Designing a nanobody against a GIY-YIG nuclease family protein

The target was a GIY-YIG nuclease family protein from Ramlibacter sp. WS9, possibly a single domain of it: MASVTPYWLYLLECEGGVYYAGIALDVEQRFFQHVFGLGAKFTRSRPPLRVLAAREYLSKGDALRAELRLKALPRSSKLGFFEVEAKTRLA

The starting nanobody, numbered sequentially along the chain, was: QVQLQESGGGLVQAGGSLRLSCAVSGIIFSRKYMYWYRQAPGKQRELVAIITPSGRTGYADSAKGRFTISRDNTKNTVYLQMDNLKPEDTAVYYCNAVEGSDRYWGQGTQVTVSS

Nothing was measured in a laboratory; every structure and outcome here is a computational prediction.

The first round changed the binder's Tyr33 to Ala and Arg103 to Lys, and predicted affinity was far lower than for the starting design, which remained the baseline. Tyr33, in CDR1, had rested against target Phe31, Arg50 and Val51 and hydrogen-bonded to the Val51 backbone. Arg103, in CDR3, had formed a salt bridge with target Glu15 and lain against Leu49. The variant had no reliable binding pose. Lysine keeps the charge while alanine discards the whole ring, so Tyr33 was the likelier loss, though the two were not separated.

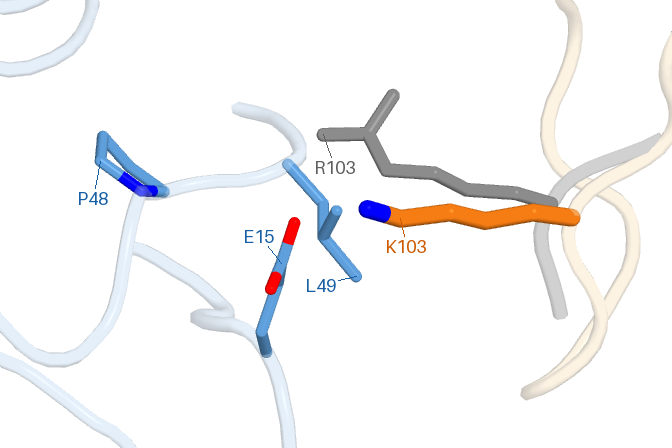
Arg103 to Lys, overlaid on the earlier pose near target Glu15, Pro48 and Leu49, with the old side chain gray, the new one orange and target residues blue. Here and below, any dashes link polar atoms that lie close in one sampled model; some don't hold up in repeat predictions, and the text doesn't count them.

Round two changed Tyr33 to Asn and Ser54 to Asn. This variant also ranked far worse, and it could not be placed on the target with confidence. Asparagine can form hydrogen bonds but lacks tyrosine's reach and broad surface. Ser54, in CDR2, had hydrogen-bonded to target Glu28, so two separate contact points were disturbed at once.

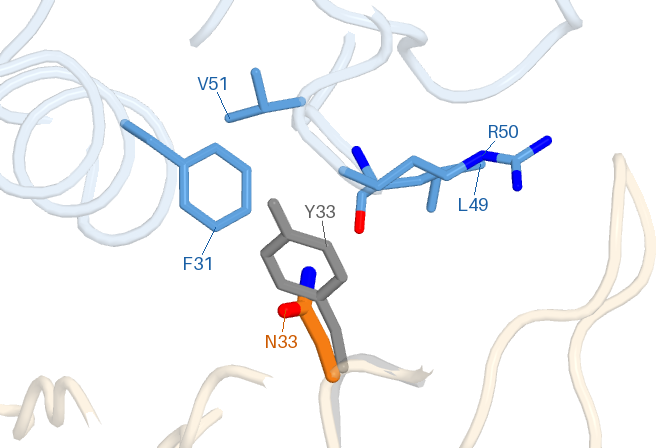
Tyr33 to Asn, overlaid on the earlier pose near target Phe31, Leu49, Arg50 and Val51.

Next came Gly58 to Trp and Tyr59 to Phe, which were predicted to impair binding severely. Both CDR2 residues had only grazed the target helix, Gly58 at Phe32 and Phe36, and Tyr59 at Phe36. No dependable pose emerged. A glycine close to the target may leave little spare room, and the bulk of tryptophan was a more plausible problem than the loss of one hydroxyl.

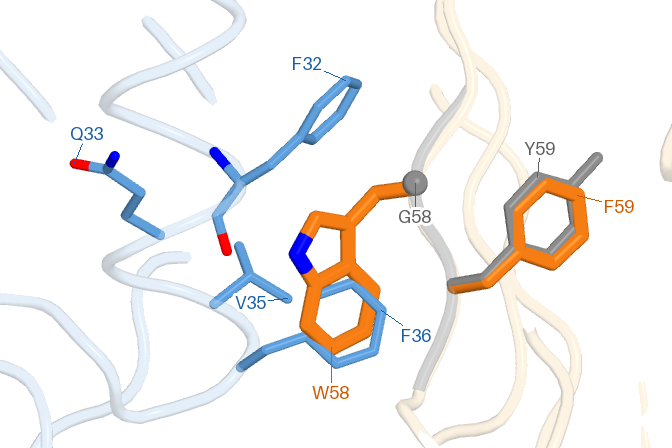
Gly58 to Trp and Tyr59 to Phe, overlaid on the earlier pose near target Phe32, Val35 and Phe36.

With Ser54 to Thr and Arg56 to Lys in round four, predicted affinity was essentially unchanged, and the baseline stayed. Thr54 merely brushed target Glu28, where serine had made a hydrogen bond. Lys56 still lay against target Glu28 and Phe32 but lacked arginine's salt bridges to Asp26 and Glu28. These polar bonds in CDR2 therefore seemed dispensable, at least with a small residue at 54 and a long, positive one at 56.

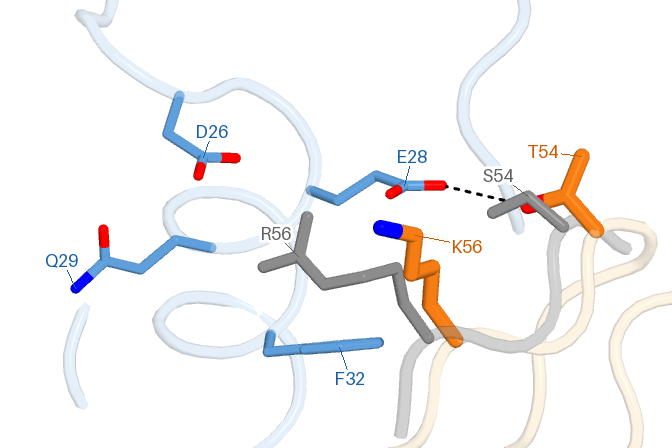
Arg56 to Lys and Ser54 to Thr, with target Asp26, Glu28, Gln29 and Phe32.

Round five tried Tyr33 to Phe and Val98 to Met, giving what was expected to be a weaker binder. Its pose was uncertain. Phenylalanine keeps the ring but lacks the hydroxyl that could bond to the backbone of target Val51. Methionine is longer and more flexible than the CDR3 valine that had sat against target Leu49. Either could have been responsible.

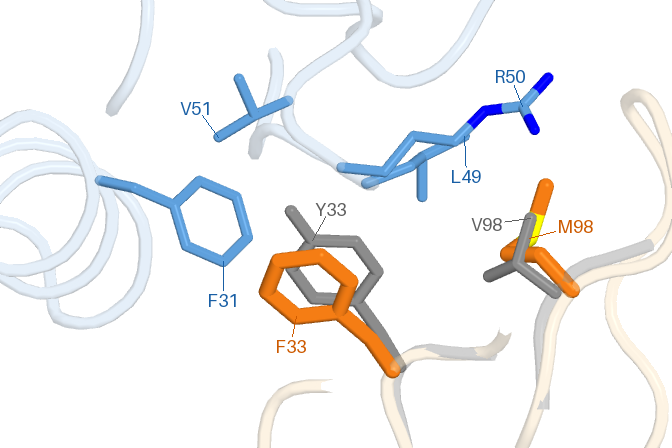
Tyr33 to Phe and Val98 to Met, overlaid on the earlier pose near target Phe31, Leu49, Arg50 and Val51.

In round six, Lys32 became Asn and Gly58 became Ser. The modelled interface improved, and this design became the baseline. Binder position 32, in CDR1, made no consistent contact before or after. Ser58 settled against target Phe32, which glycine had scarcely reached, while framework Ala60 lost its contact with target Phe36. A small side chain may have filled a gap too tight for tryptophan, although an indirect contribution from Asn32 could not be excluded.

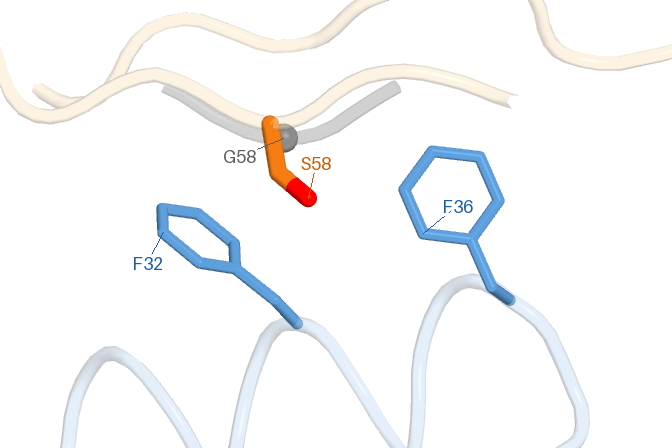
Gly58 to Ser, with target Phe32 and Phe36.

Round seven added Thr57 to Ser and Val98 to Thr. Predicted affinity was higher, and both substitutions were carried forward. Position 57, in CDR2, only skimmed target Phe32 with either side chain. Thr98 kept valine's contact with target Leu49 and gained hydrogen bonds to Arg50, one involving backbone. Threonine has nearly the shape of valine with a hydroxyl in place of one methyl, so it can add polar bonding without giving up packing. That was the likelier source of the gain.

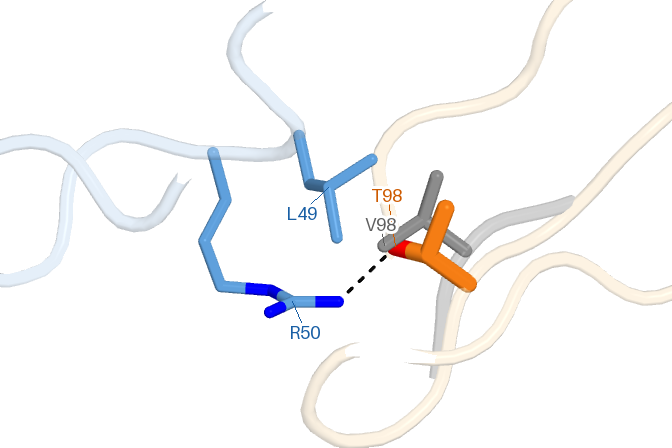
Val98 to Thr, with target Leu49 and Arg50.

Changing Ser57 to Pro and Thr98 to Ile in round eight gave a design that ranked worse than the new baseline. Pro57 stayed marginal to target Phe32. Ile98 still met target Leu49, but the hydrogen bonds to Arg50 disappeared. Elsewhere, binder Ser101 gained a hydrogen bond to target Glu13, and binder Thr52 lost one to Glu28. The result fitted a useful hydroxyl at 98, though proline may also have strained CDR2.

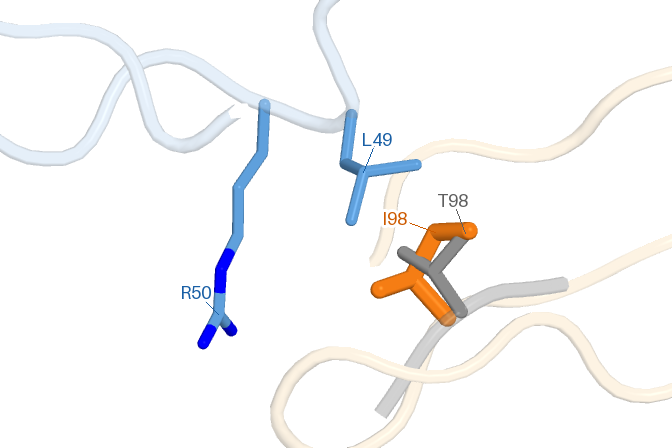
Thr98 to Ile, with target Leu49 and Arg50.

Round nine changed Thr98 to Asp and Arg103 to Val, and predicted affinity fell sharply, with no trustworthy pose. Aspartate might seem a natural partner for target Arg50, but it would also put a charge against the hydrophobic Leu49. Valine at 103 could not replace the salt bridge to target Glu15. Together they made CDR3 more negative beside target Glu13 and Glu15, which may have added to the damage.

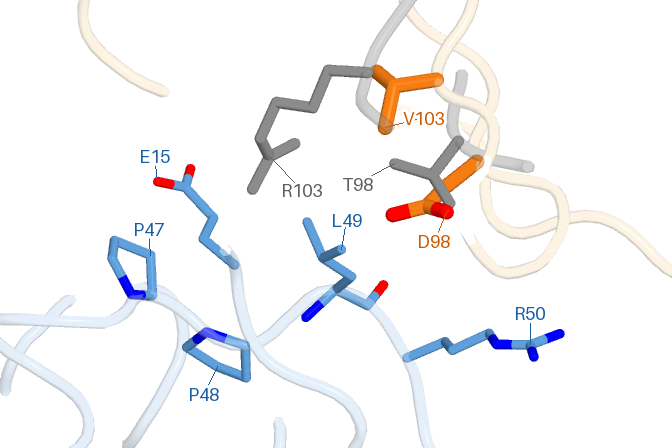
Thr98 to Asp and Arg103 to Val, with target Glu15, Pro48, Leu49 and Arg50.

Tyr35 to Asn and Glu99 to Arg followed, and the variant was expected to be a much weaker binder. It had no well-defined position on the target. Binder Tyr35, in CDR1, had hydrogen-bonded to the backbone of target Leu49, a distance asparagine probably could not span. Glu99, in CDR3, had only a glancing contact with target Arg50, but arginine there would bring two positive charges close together.

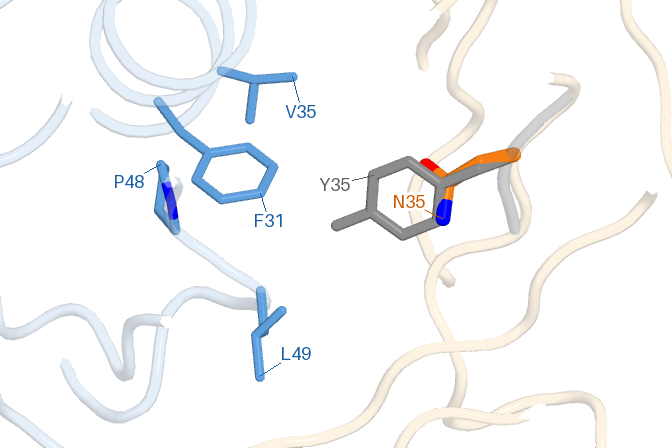
Tyr35 to Asn, overlaid on the earlier pose near target Phe31, Val35, Pro48 and Leu49.

Round eleven paired Ser58 to Phe with Glu99 to Asp. The modelled interface deteriorated greatly, and again no pose was convincing. Aspartate preserved the charge of a residue at the fringe of target Arg50, whereas phenylalanine put a large ring where serine had fitted against target Phe32. Taken with the tryptophan variant, this suggested a size limit at position 58, even beside an aromatic patch.

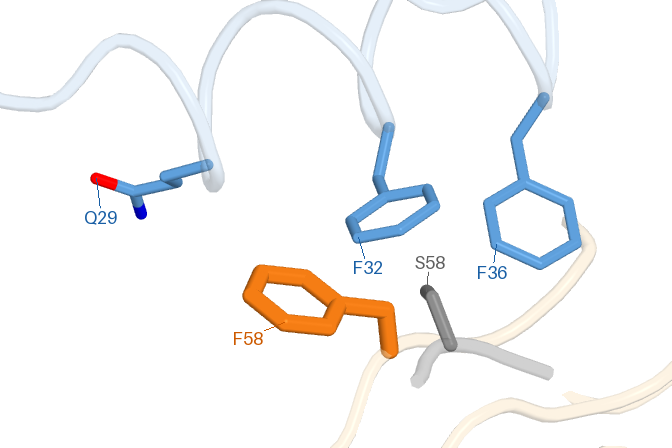
Ser58 to Phe, with target Gln29, Phe32 and Phe36.

Round twelve changed Gly100 to Tyr and Ser101 to Tyr in CDR3, which was predicted to impair binding. Tyr101 gained a backbone hydrogen bond with target Glu13 and leaned on Glu13 and Gly17, both of which serine had only grazed. However, Tyr100 lost glycine's backbone hydrogen bond with target Arg50 and just brushed Glu13, and binder Thr98 also lost a hydrogen bond to Arg50. The new contacts apparently did not make up for the loosened hold on that arginine.

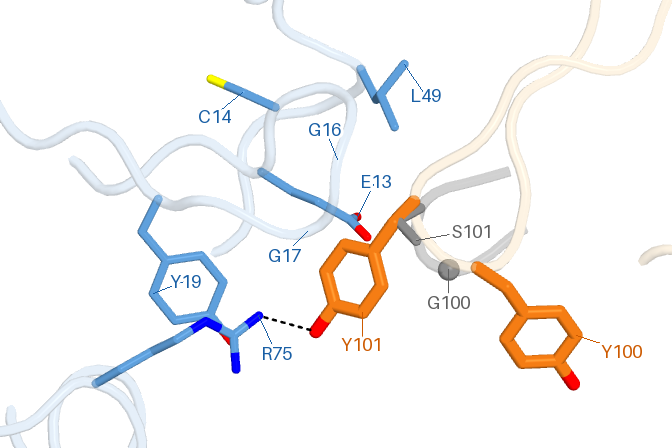
Gly100 to Tyr and Ser101 to Tyr, with target Glu13, Gly16, Gly17 and Leu49.

After Thr52 to Arg and Gly100 to Ser in round thirteen, the design ranked far worse and lacked a credible pose. Thr52, in CDR2, had hydrogen-bonded to target Glu28 and sat against Glu28 and Phe32. Arginine complements glutamate in charge but may have been too long and polar for this spot. Glycine can also adopt backbone angles that other residues resist, so even serine at 100 might have disturbed the loop's bond to target Arg50.

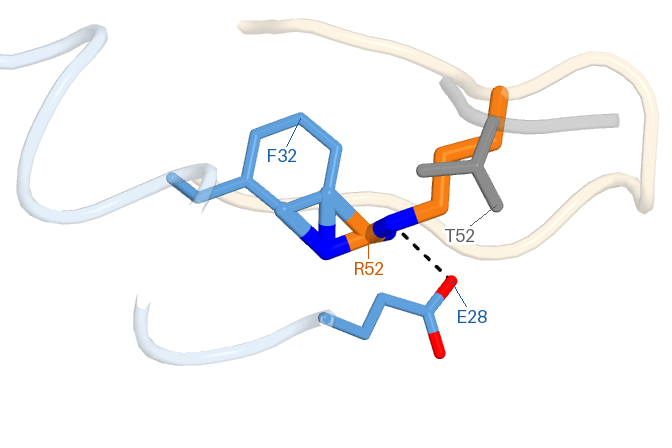
Thr52 to Arg, with target Glu28 and Phe32.

Round fourteen brought Ser54 to Asp and Gly100 to Arg, and predicted affinity was much lower. Asp54 replaced a hydrogen bond to target Glu28 with a nearby like charge. Arg100 lost the backbone bond to target Arg50 and only skirted that residue and Glu13. The effects spread: binder Tyr33 lost its hydrogen bond to target Val51, Thr52 its bond to Glu28, and Arg56 its salt bridge to Asp26. Gains by binder Leu47, Ala60 and Ser101, with target Val35, Phe36 and Glu13 respectively, did not compensate. Repulsion and a reshaped CDR3 probably both contributed.

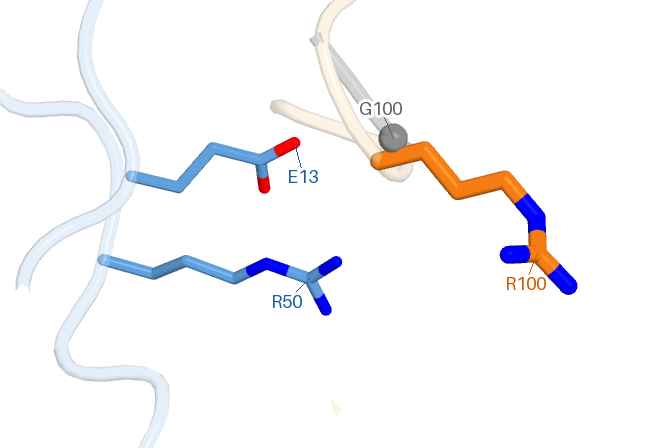
Gly100 to Arg, with target Glu13 and Arg50.

Round fifteen changed Thr52 to Leu and Ser101 to Pro. The variant was expected to be a stronger binder and took over as the baseline. Leu52 gave up the hydrogen bond to target Glu28 but kept the packing against Glu28 and Phe32 and extended it to Phe31. Framework Leu47 also gained contact with target Val35. Pro101, like serine, made only light contacts around the target's Glu13 to Gly17 stretch and Leu49. Leucine's hydrophobic fit against the two rings offered one explanation, and stiffening of CDR3 by proline another.

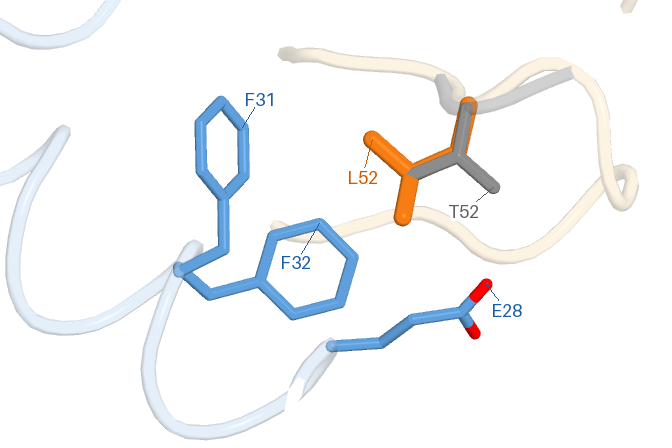
Thr52 to Leu, with target Glu28, Phe31 and Phe32.

With Tyr33 to Asn and Thr98 to Val in round sixteen, the modelled interface deteriorated. Asn33 found a hydrogen bond to the backbone of target Leu49, but lost tyrosine's bond to Val51 and its packing against Phe31 and Arg50. Val98 kept its contact with Leu49 without bonding to Arg50, and binder Gly100 lost its backbone bond to that arginine too. As with isoleucine, a purely hydrophobic residue at 98 seemed to do only half of threonine's job.

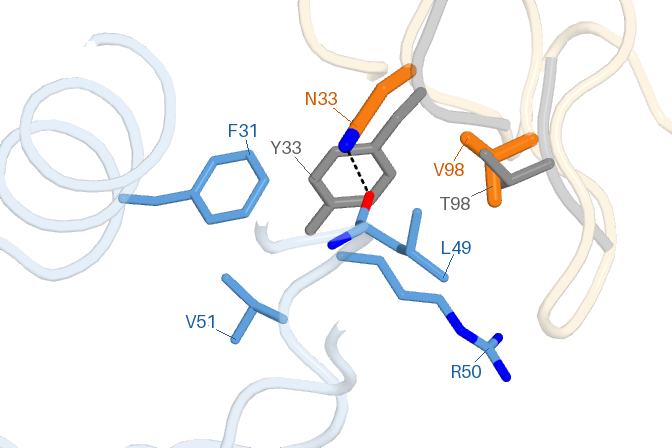
Tyr33 to Asn and Thr98 to Val, with target Phe31, Leu49, Arg50 and Val51.

Round seventeen tested Tyr33 to Glu and Ser54 to Tyr, and the pair ranked worse than the baseline. Glu33 lay against target Arg50 without forming a salt bridge, and lost both the Phe31 contact and the Val51 hydrogen bond. Tyr54 gave up serine's bond to target Glu28 and found no lasting contact. Since that bond had seemed expendable in round four, the missing tyrosine at 33 was the likelier cause.

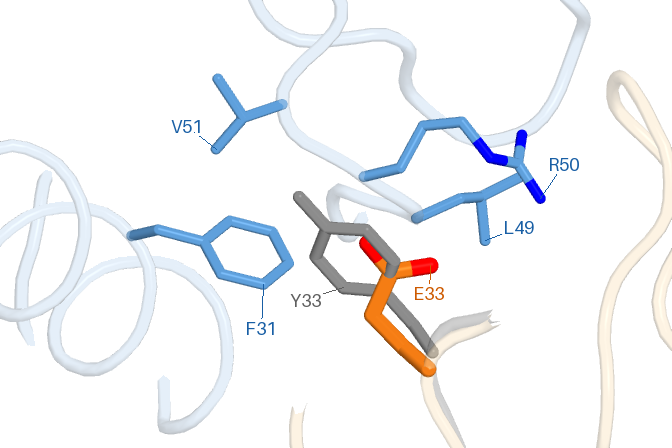
Tyr33 to Glu, with target Phe31, Leu49, Arg50 and Val51.

Round eighteen changed Ile50 to Leu and Tyr59 to Phe. Predicted affinity was about the same, and neither substitution was kept. Binder Leu50, in CDR2, retained isoleucine's contacts with target Phe31, Phe32 and Val35 and added Phe36, while Phe59 remained at the edge of Phe36. Either aliphatic side chain appeared to suit this hydrophobic patch. The tolerance of Phe59 also pointed to Trp58 as the problem in round three.

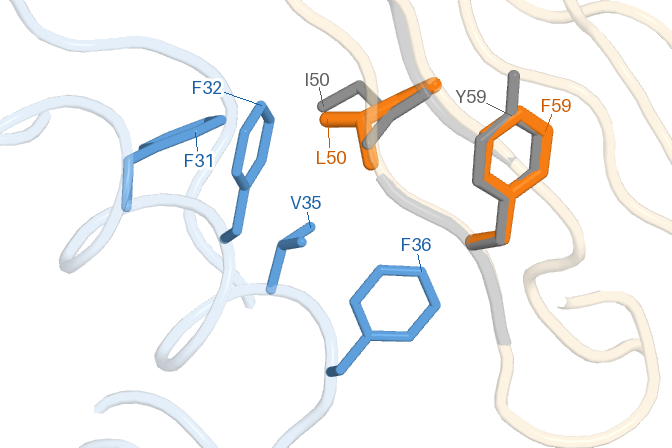
Ile50 to Leu and Tyr59 to Phe, with target Phe31, Phe32, Val35 and Phe36.

The best design overall came from round fifteen. It carried Lys32 to Asn, Thr52 to Leu, Thr57 to Ser, Gly58 to Ser, Val98 to Thr and Ser101 to Pro, had a confidently modelled interface, and ranked far better than the start. Its sequence was: QVQLQESGGGLVQAGGSLRLSCAVSGIIFSRNYMYWYRQAPGKQRELVAIILPSGRSSYADSAKGRFTISRDNTKNTVYLQMDNLKPEDTAVYYCNATEGPDRYWGQGTQVTVSS

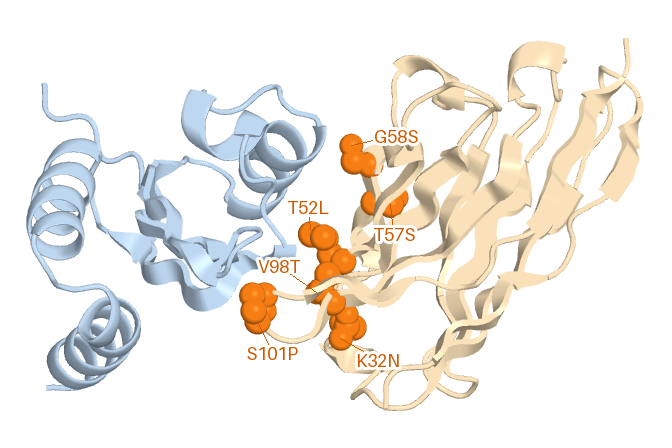
The whole final complex, with the target pale blue, the binder pale orange and side chains that differ from the start as orange spheres.

The predictions favored a binder that covers two neighboring surfaces, although substitutions always came in pairs and individual roles remain inferences. On the target helix bearing Phe31, Phe32, Val35 and Phe36, they favored aliphatic side chains: leucine at binder positions 47 and 52, and isoleucine or leucine at 50. A small serine suited position 58. Beside the target's acidic Asp26 and Glu28, serine or threonine at 54 and arginine or lysine at 56 served about equally well.

Along the target strand from Leu49 to Val51, the predictions favored packing combined with well-placed hydrogen bonds. Binder Tyr33 and Tyr35 reached the target backbone, Thr98 and Gly100 held Arg50, and Arg103 lay against Leu49 while pairing with Glu15. Every variant that replaced one of these five binder residues ranked worse. The other things to avoid, by the same predictions, were large rings at 58, a negative charge at 54 and arginine at 52.